# Nanobody edits against a bacterial HMA domain-containing protein

The target was an HMA domain-containing protein from bacteria: MKSFWQRTTLVLGLVLMSVSALPAQQAYKLRVDGLACPFCAYGVEKKLNAIKGVQRIEVDIATGIVTVTMAEGATLDEATAKQAVKDAGFTLRGFEPMPATHTP

The starting binder was a nanobody, numbered sequentially along its chain: EVQLVESGGGLVQAGGSLRLSCAASGSTIPSYLQRWYRQAPGKQRELVASIDKDGNTDYVDSVKGRFTISRDNAENTLYLQMNSLKPEDTAVYYCWDLIIGSIISFYWGQGTQVTVSS

All structures and outcomes described here were computed with a structural model and have not been verified by measurement.

## Step 1: Phe106Leu

The binder's Phe106, in CDR3, lay against Ala41, Tyr42 and Glu45 on a target helix and Ile57 on a target strand, with a backbone hydrogen bond to Ile57. With leucine there, predicted binding diminished, and the starting design was kept.

The model could not place the variant reliably, so its contacts were unknown. Leucine is hydrophobic too, but probably lacked the broad ring needed to span helix and strand.

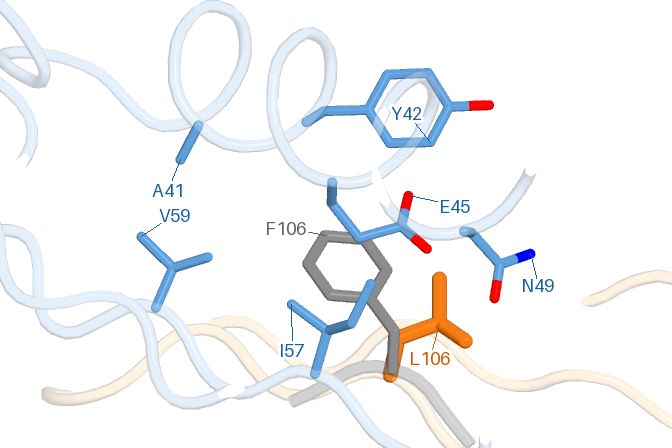
Phe106Leu beside target Ala41, Tyr42, Glu45 and Ile57, with the old side chain in gray, the new one in orange and the target's residues in blue. Dashes in these pictures mark polar contacts in a single prediction; the text goes by what most predictions agree on, which may be fewer bonds.

## Step 2: Ser102Lys, Ile103Val and Ser105Gly

In CDR3, Ser102 had no lasting contact with the target, Ile103 rested on its Glu58 and Asp60, and Ser105 grazed its Ile57 and Glu58. Predicted affinity improved greatly over the starting design, and all three edits were carried forward.

Lys102 remained free, Val103 added target Val59 to its contacts, and Gly105 still only brushed the strand. The binder's Tyr107, already on target Arg56, now also lay against Glu58 and hydrogen-bonded to it. Smaller residues may have let the loop settle closer, but no single edit could be credited.

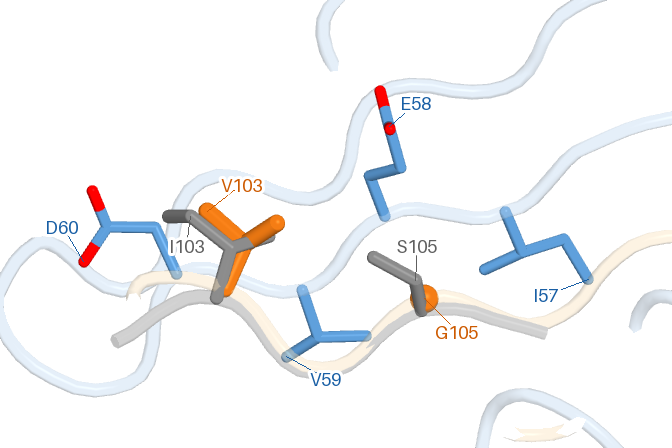
Ile103Val and Ser105Gly with target Ile57, Glu58, Val59 and Asp60.

## Step 3: Trp96Met

The binder's Trp96, at the base of CDR3, hydrogen-bonded to target Glu45. The methionine variant trailed the best design so far in predicted binding and was set aside.

Met96 made no sustained target contact. The binder's Trp108 took up a hydrogen bond to Glu45, while its Glu1 stopped resting on target Arg56. In this design, the rearrangement apparently cost more than it returned.

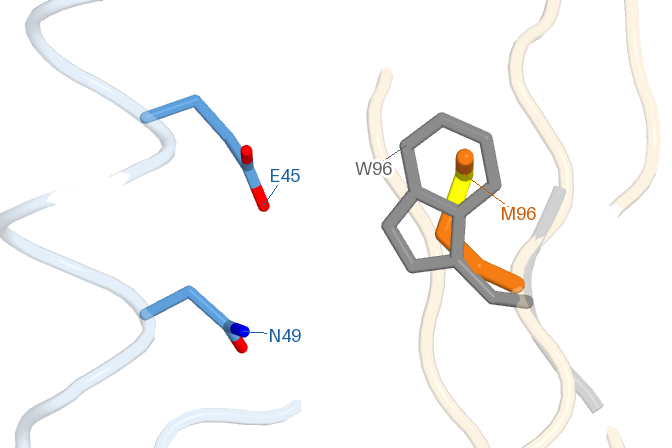
Trp96Met with target Glu45 and Asn49.

## Step 4: Tyr32Glu

The binder's Tyr32, in CDR1, made only glancing contact with target Tyr42. The model judged glutamate there highly beneficial to binding, and the edit was carried forward.

Glu32 formed no persistent contact with the target, so the contacts did not explain the gain. An indirect effect on the shape of CDR3 or on overall charge was possible.

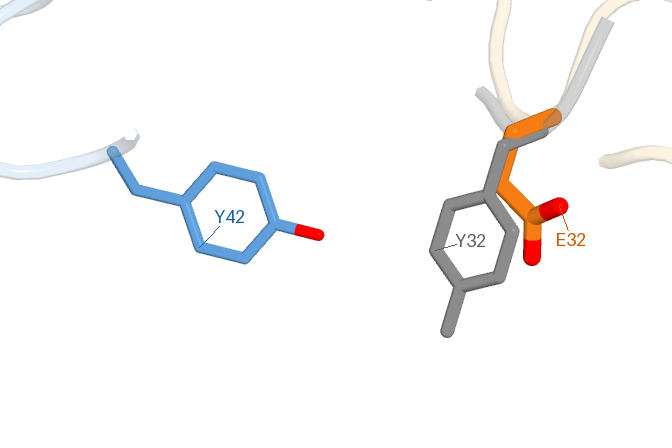
Tyr32Glu with target Tyr42.

## Step 5: Ile100Thr, Ile104Arg and Phe106Tyr

In CDR3, Ile100 skimmed target Tyr42, while Ile104 sat against target Pro38 and Ala41 and paired its backbone with Val59. Phe106 bridged the helix and strand. With all three replaced, predicted binding fell sharply, and the edits were dropped.

No dependable binding arrangement emerged. Arginine brought a charge to a nonpolar patch, tyrosine added a hydroxyl to a closely surrounded ring, and threonine reduced hydrophobic surface. Any of these could have contributed.

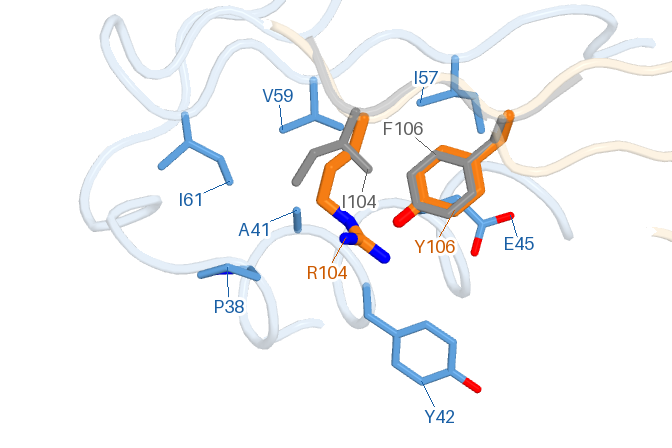
Phe106Tyr and Ile104Arg with target Pro38, Ala41, Tyr42, Glu45, Ile57 and Val59.

## Step 6: Phe106Gln

The binder's Phe106 still contacted target Ala41, Tyr42, Glu45 and Ile57. Glutamine brought a steep decline in predicted affinity from the best design so far and was not kept.

The variant's position on the target was again uncertain. A flexible, polar amide was probably a poor substitute on this largely nonpolar surface. Together with the leucine result, this suggested that the site favored a large hydrophobic ring.

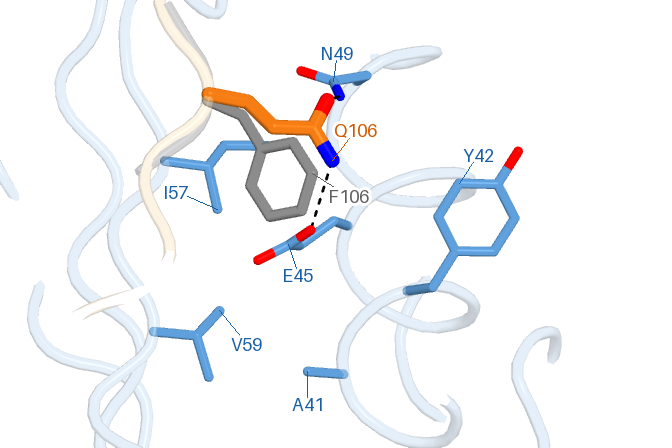
Phe106Gln with target Ala41, Tyr42, Glu45 and Ile57.

## Step 7: Asp54Tyr

The binder's Asp54, in CDR2, had no regular contact with the target. Predicted binding by the tyrosine variant resembled that of the best design so far, which stayed in place.

Tyr54 did not engage the target either. The position probably lay too far from the interface for its size or charge to matter much.

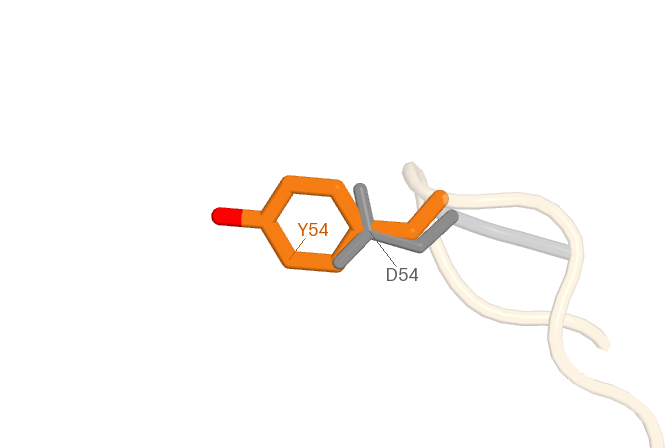
Asp54Tyr, with no target residue close enough to be drawn.

## Step 8: Gly105Thr

Gly105 in CDR3 lightly touched target Ile57 and Glu58. The model rated threonine there strongly detrimental to binding, so glycine stayed.

Thr105 settled against target Arg56 and Glu58, and the binder's Trp108 gained a hydrogen bond to target Glu45. However, the binder's Tyr107 lost both its packing and its hydrogen bond with Glu58, and Val103 lost target Val59. These were the contacts that had appeared in step 2. The branched side chain probably took up room that its neighbors needed, so more contact at one position came with a poorer fit overall.

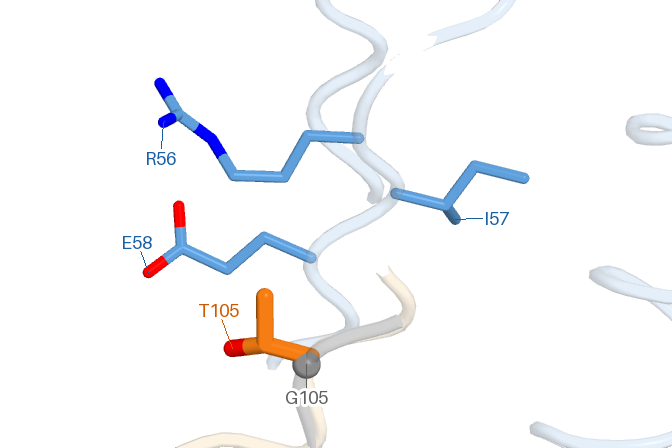
Gly105Thr with target Arg56, Ile57 and Glu58.

## Step 9: Val103Arg

The binder's Val103 lay across Glu58, Val59 and Asp60 on the target strand. Arginine weakened predicted binding and was not adopted.

Arg103 kept Val59 and Asp60 but lost Glu58. A positive charge might seem suited to two acidic neighbors, yet no salt bridge appeared. Valine's compact shape probably mattered more here than charge pairing.

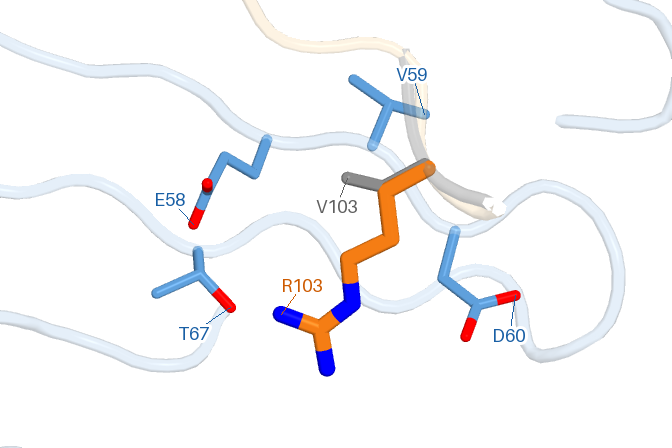
Val103Arg with target Glu58, Val59 and Asp60.

## Step 10: Val103Asn

The binder's Val103, resting on target Glu58, Val59 and Asp60, was next changed to asparagine. Predicted affinity dropped far below that of the best design so far, and valine was retained.

Asn103 also touched only Val59 and Asp60, and gained no hydrogen bond. The larger loss may have arisen because asparagine offered neither valine's nonpolar branch nor arginine's hydrocarbon stem.

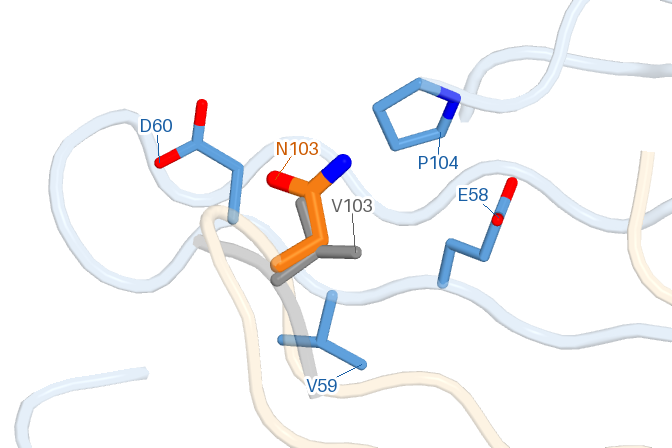
Val103Asn with target Glu58, Val59 and Asp60.

## Step 11: Leu98Ile, Phe106His and Tyr107Pro

In CDR3, Leu98 leaned on target Tyr42, Phe106 spanned the helix and strand, and Tyr107 covered target Arg56 and Glu58, hydrogen-bonding to the latter. The triple variant lagged far behind the best design so far in predicted binding and was discarded.

The model found no trustworthy placement for it. Histidine was smaller and more polar than phenylalanine, and proline removed tyrosine's aromatic ring while constraining the backbone beside the strand pairing. Their effects could not be separated from each other or from Leu98Ile.

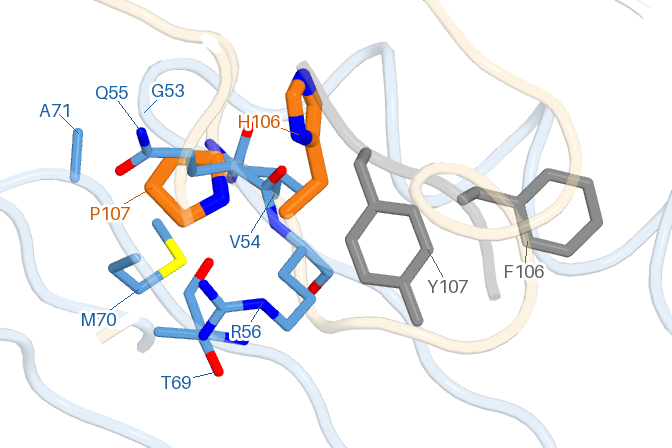
Phe106His and Tyr107Pro, with the variant laid onto the earlier design's pose and target residues including Val54, Gln55 and Arg56.

## Step 12: Tyr107Thr

The binder's Tyr107 rested on target Arg56 and Glu58 and hydrogen-bonded to Glu58. Threonine was computed to be very harmful to binding and was not kept.

Thr107 hydrogen-bonded to Arg56 but no longer reached Glu58. The binder's Val2 came against Arg56, while its Glu1 lost a salt bridge to that residue. The new contacts apparently could not replace a ring that covered both target side chains.

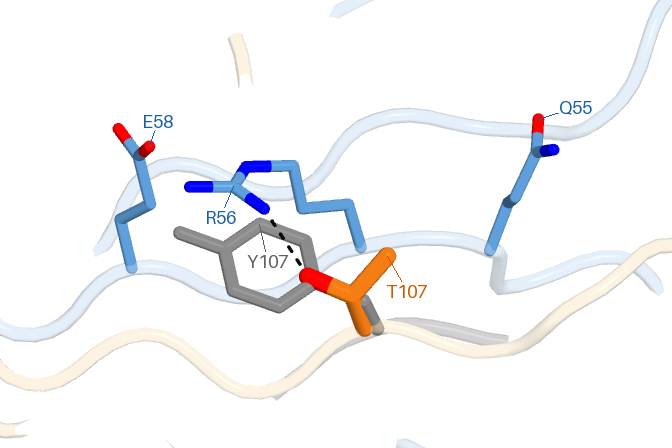
Tyr107Thr with target Gln55, Arg56 and Glu58.

## Step 13: Val103Lys

This edit returned to the binder's Val103 and its contacts with target Glu58, Val59 and Asp60. With lysine, predicted binding was reduced, so valine remained.

Like arginine, Lys103 held on to Val59 and Asp60, lost Glu58 and formed no salt bridge. All three polar replacements had now given up the same contact, which suggested a preference for a branched, nonpolar side chain.

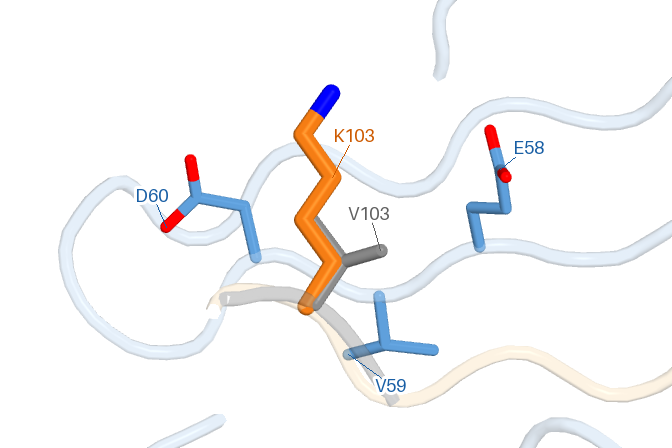
Val103Lys with target Glu58, Val59 and Asp60.

## Step 14: Tyr107His

The binder's Tyr107, lying on target Arg56 and hydrogen-bonded to Glu58, was exchanged for histidine. Predicted affinity declined greatly from the best design so far, and tyrosine stayed.

His107 still lay against Arg56 but lost all contact with Glu58. Its smaller ring was probably too short to reach where tyrosine's hydroxyl had.

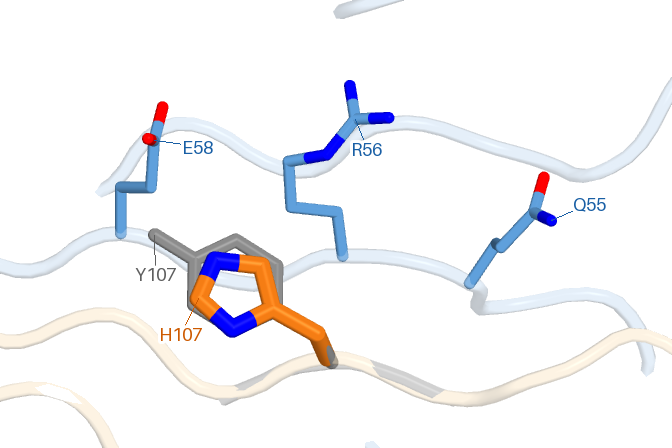
Tyr107His with target Gln55, Arg56 and Glu58.

## Step 15: Trp96Met

The binder's Trp96 still hydrogen-bonded to target Glu45, and the edit from step 3 was repeated on the design that now carried Glu32. The variant surpassed the best design so far in predicted binding, and Met96 was carried forward.

Met96 itself again had no stable target contact. The binder's framework Arg45, however, gained hydrogen bonds to target Asn49 and to the backbone of target Val54. The binder's Trp108 gave up its hydrogen bond to Asn49 and came to rest against target Glu45.

Removing the bulky ring may have let the framework sit differently on the target. Tyr32Glu was the only sequence difference from step 3, so the benefit seemed to depend on it, although the contacts did not show how.

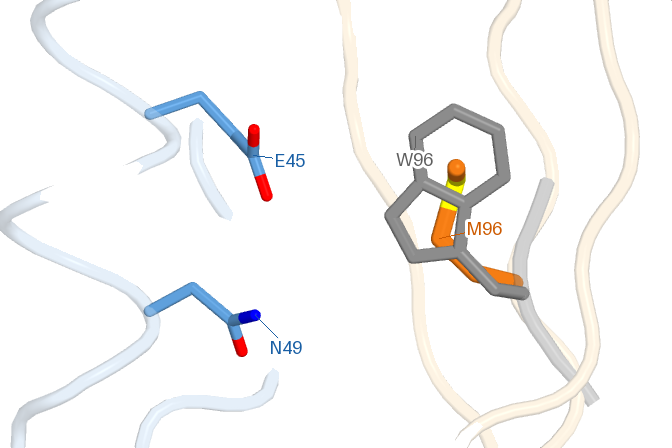
Trp96Met with target Glu45 and Asn49.

## Step 16: Tyr107Trp

The binder's Tyr107 still covered target Arg56 and Glu58 and kept its hydrogen bond to Glu58. The model judged tryptophan unfavorable for binding, and the edit was dropped.

Trp107 lay on Arg56 but lost Glu58, and the binder's Val2 lost a backbone hydrogen bond to Arg56. The large ring may have softened the loss compared with threonine or histidine, but it lacked tyrosine's well-placed hydroxyl.

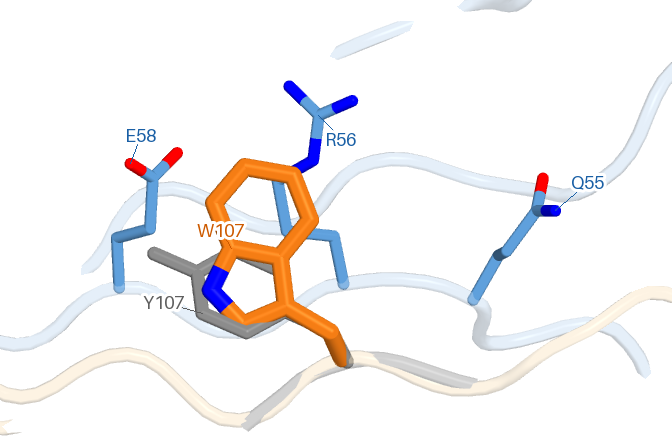
Tyr107Trp with target Gln55, Arg56 and Glu58.

## The final design

The best design overall came from step 15 and carried Tyr32Glu, Trp96Met, Ser102Lys, Ile103Val and Ser105Gly. It was predicted to bind far better than the starting nanobody, and its interface was modelled with confidence.

Its sequence was: EVQLVESGGGLVQAGGSLRLSCAASGSTIPSELQRWYRQAPGKQRELVASIDKDGNTDYVDSVKGRFTISRDNAENTLYLQMNSLKPEDTAVYYCMDLIIGKVIGFYWGQGTQVTVSS

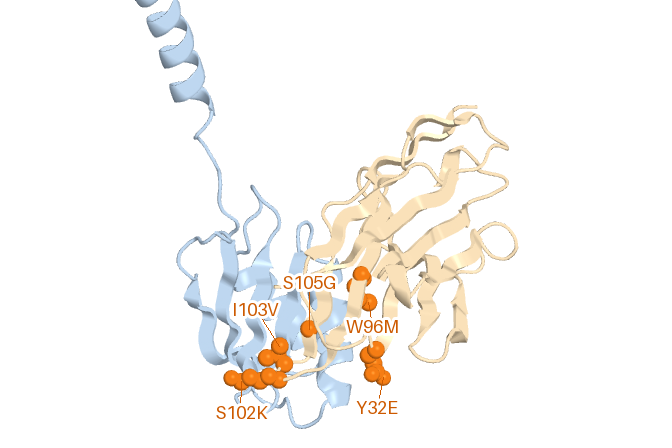
The whole final complex, with the target in pale blue, the binder in pale orange and the side chains that differ from the start as orange spheres.

## What this target wants from a binder

The predictions favored a binder that ran along the target's strand from Gln55 to Asp60 while covering the neighboring helix. Binder Ile104, Phe106 and Trp108 paired their backbones with target Val59, Ile57 and Gln55, respectively. Phenylalanine was preferred at 106, between helix and strand. Ile104 on target Pro38, Ala41 and Ile61, and Leu98 on target Tyr42, supplied further nonpolar contact, though neither was edited alone.

Along the strand, the model favored compact, nonpolar valine at binder position 103, glycine over threonine at 105, and tyrosine at 107 to reach both target Arg56 and Glu58. The framework contributed too: Glu1 and Val2 held target Arg56, Arg45 hydrogen-bonded to target Asn49 and Val54, and Trp108 lay against both helix and strand. Glutamate was favored at binder position 32 despite making no direct contact, and methionine at 96 only once Glu32 was present.

The predictions argued against smaller or polar replacements for Phe106, and against placing a positive charge at 103 simply because acidic residues lay nearby. Every single edit that cost Val103 or Tyr107 its contact with target Glu58 lowered predicted binding.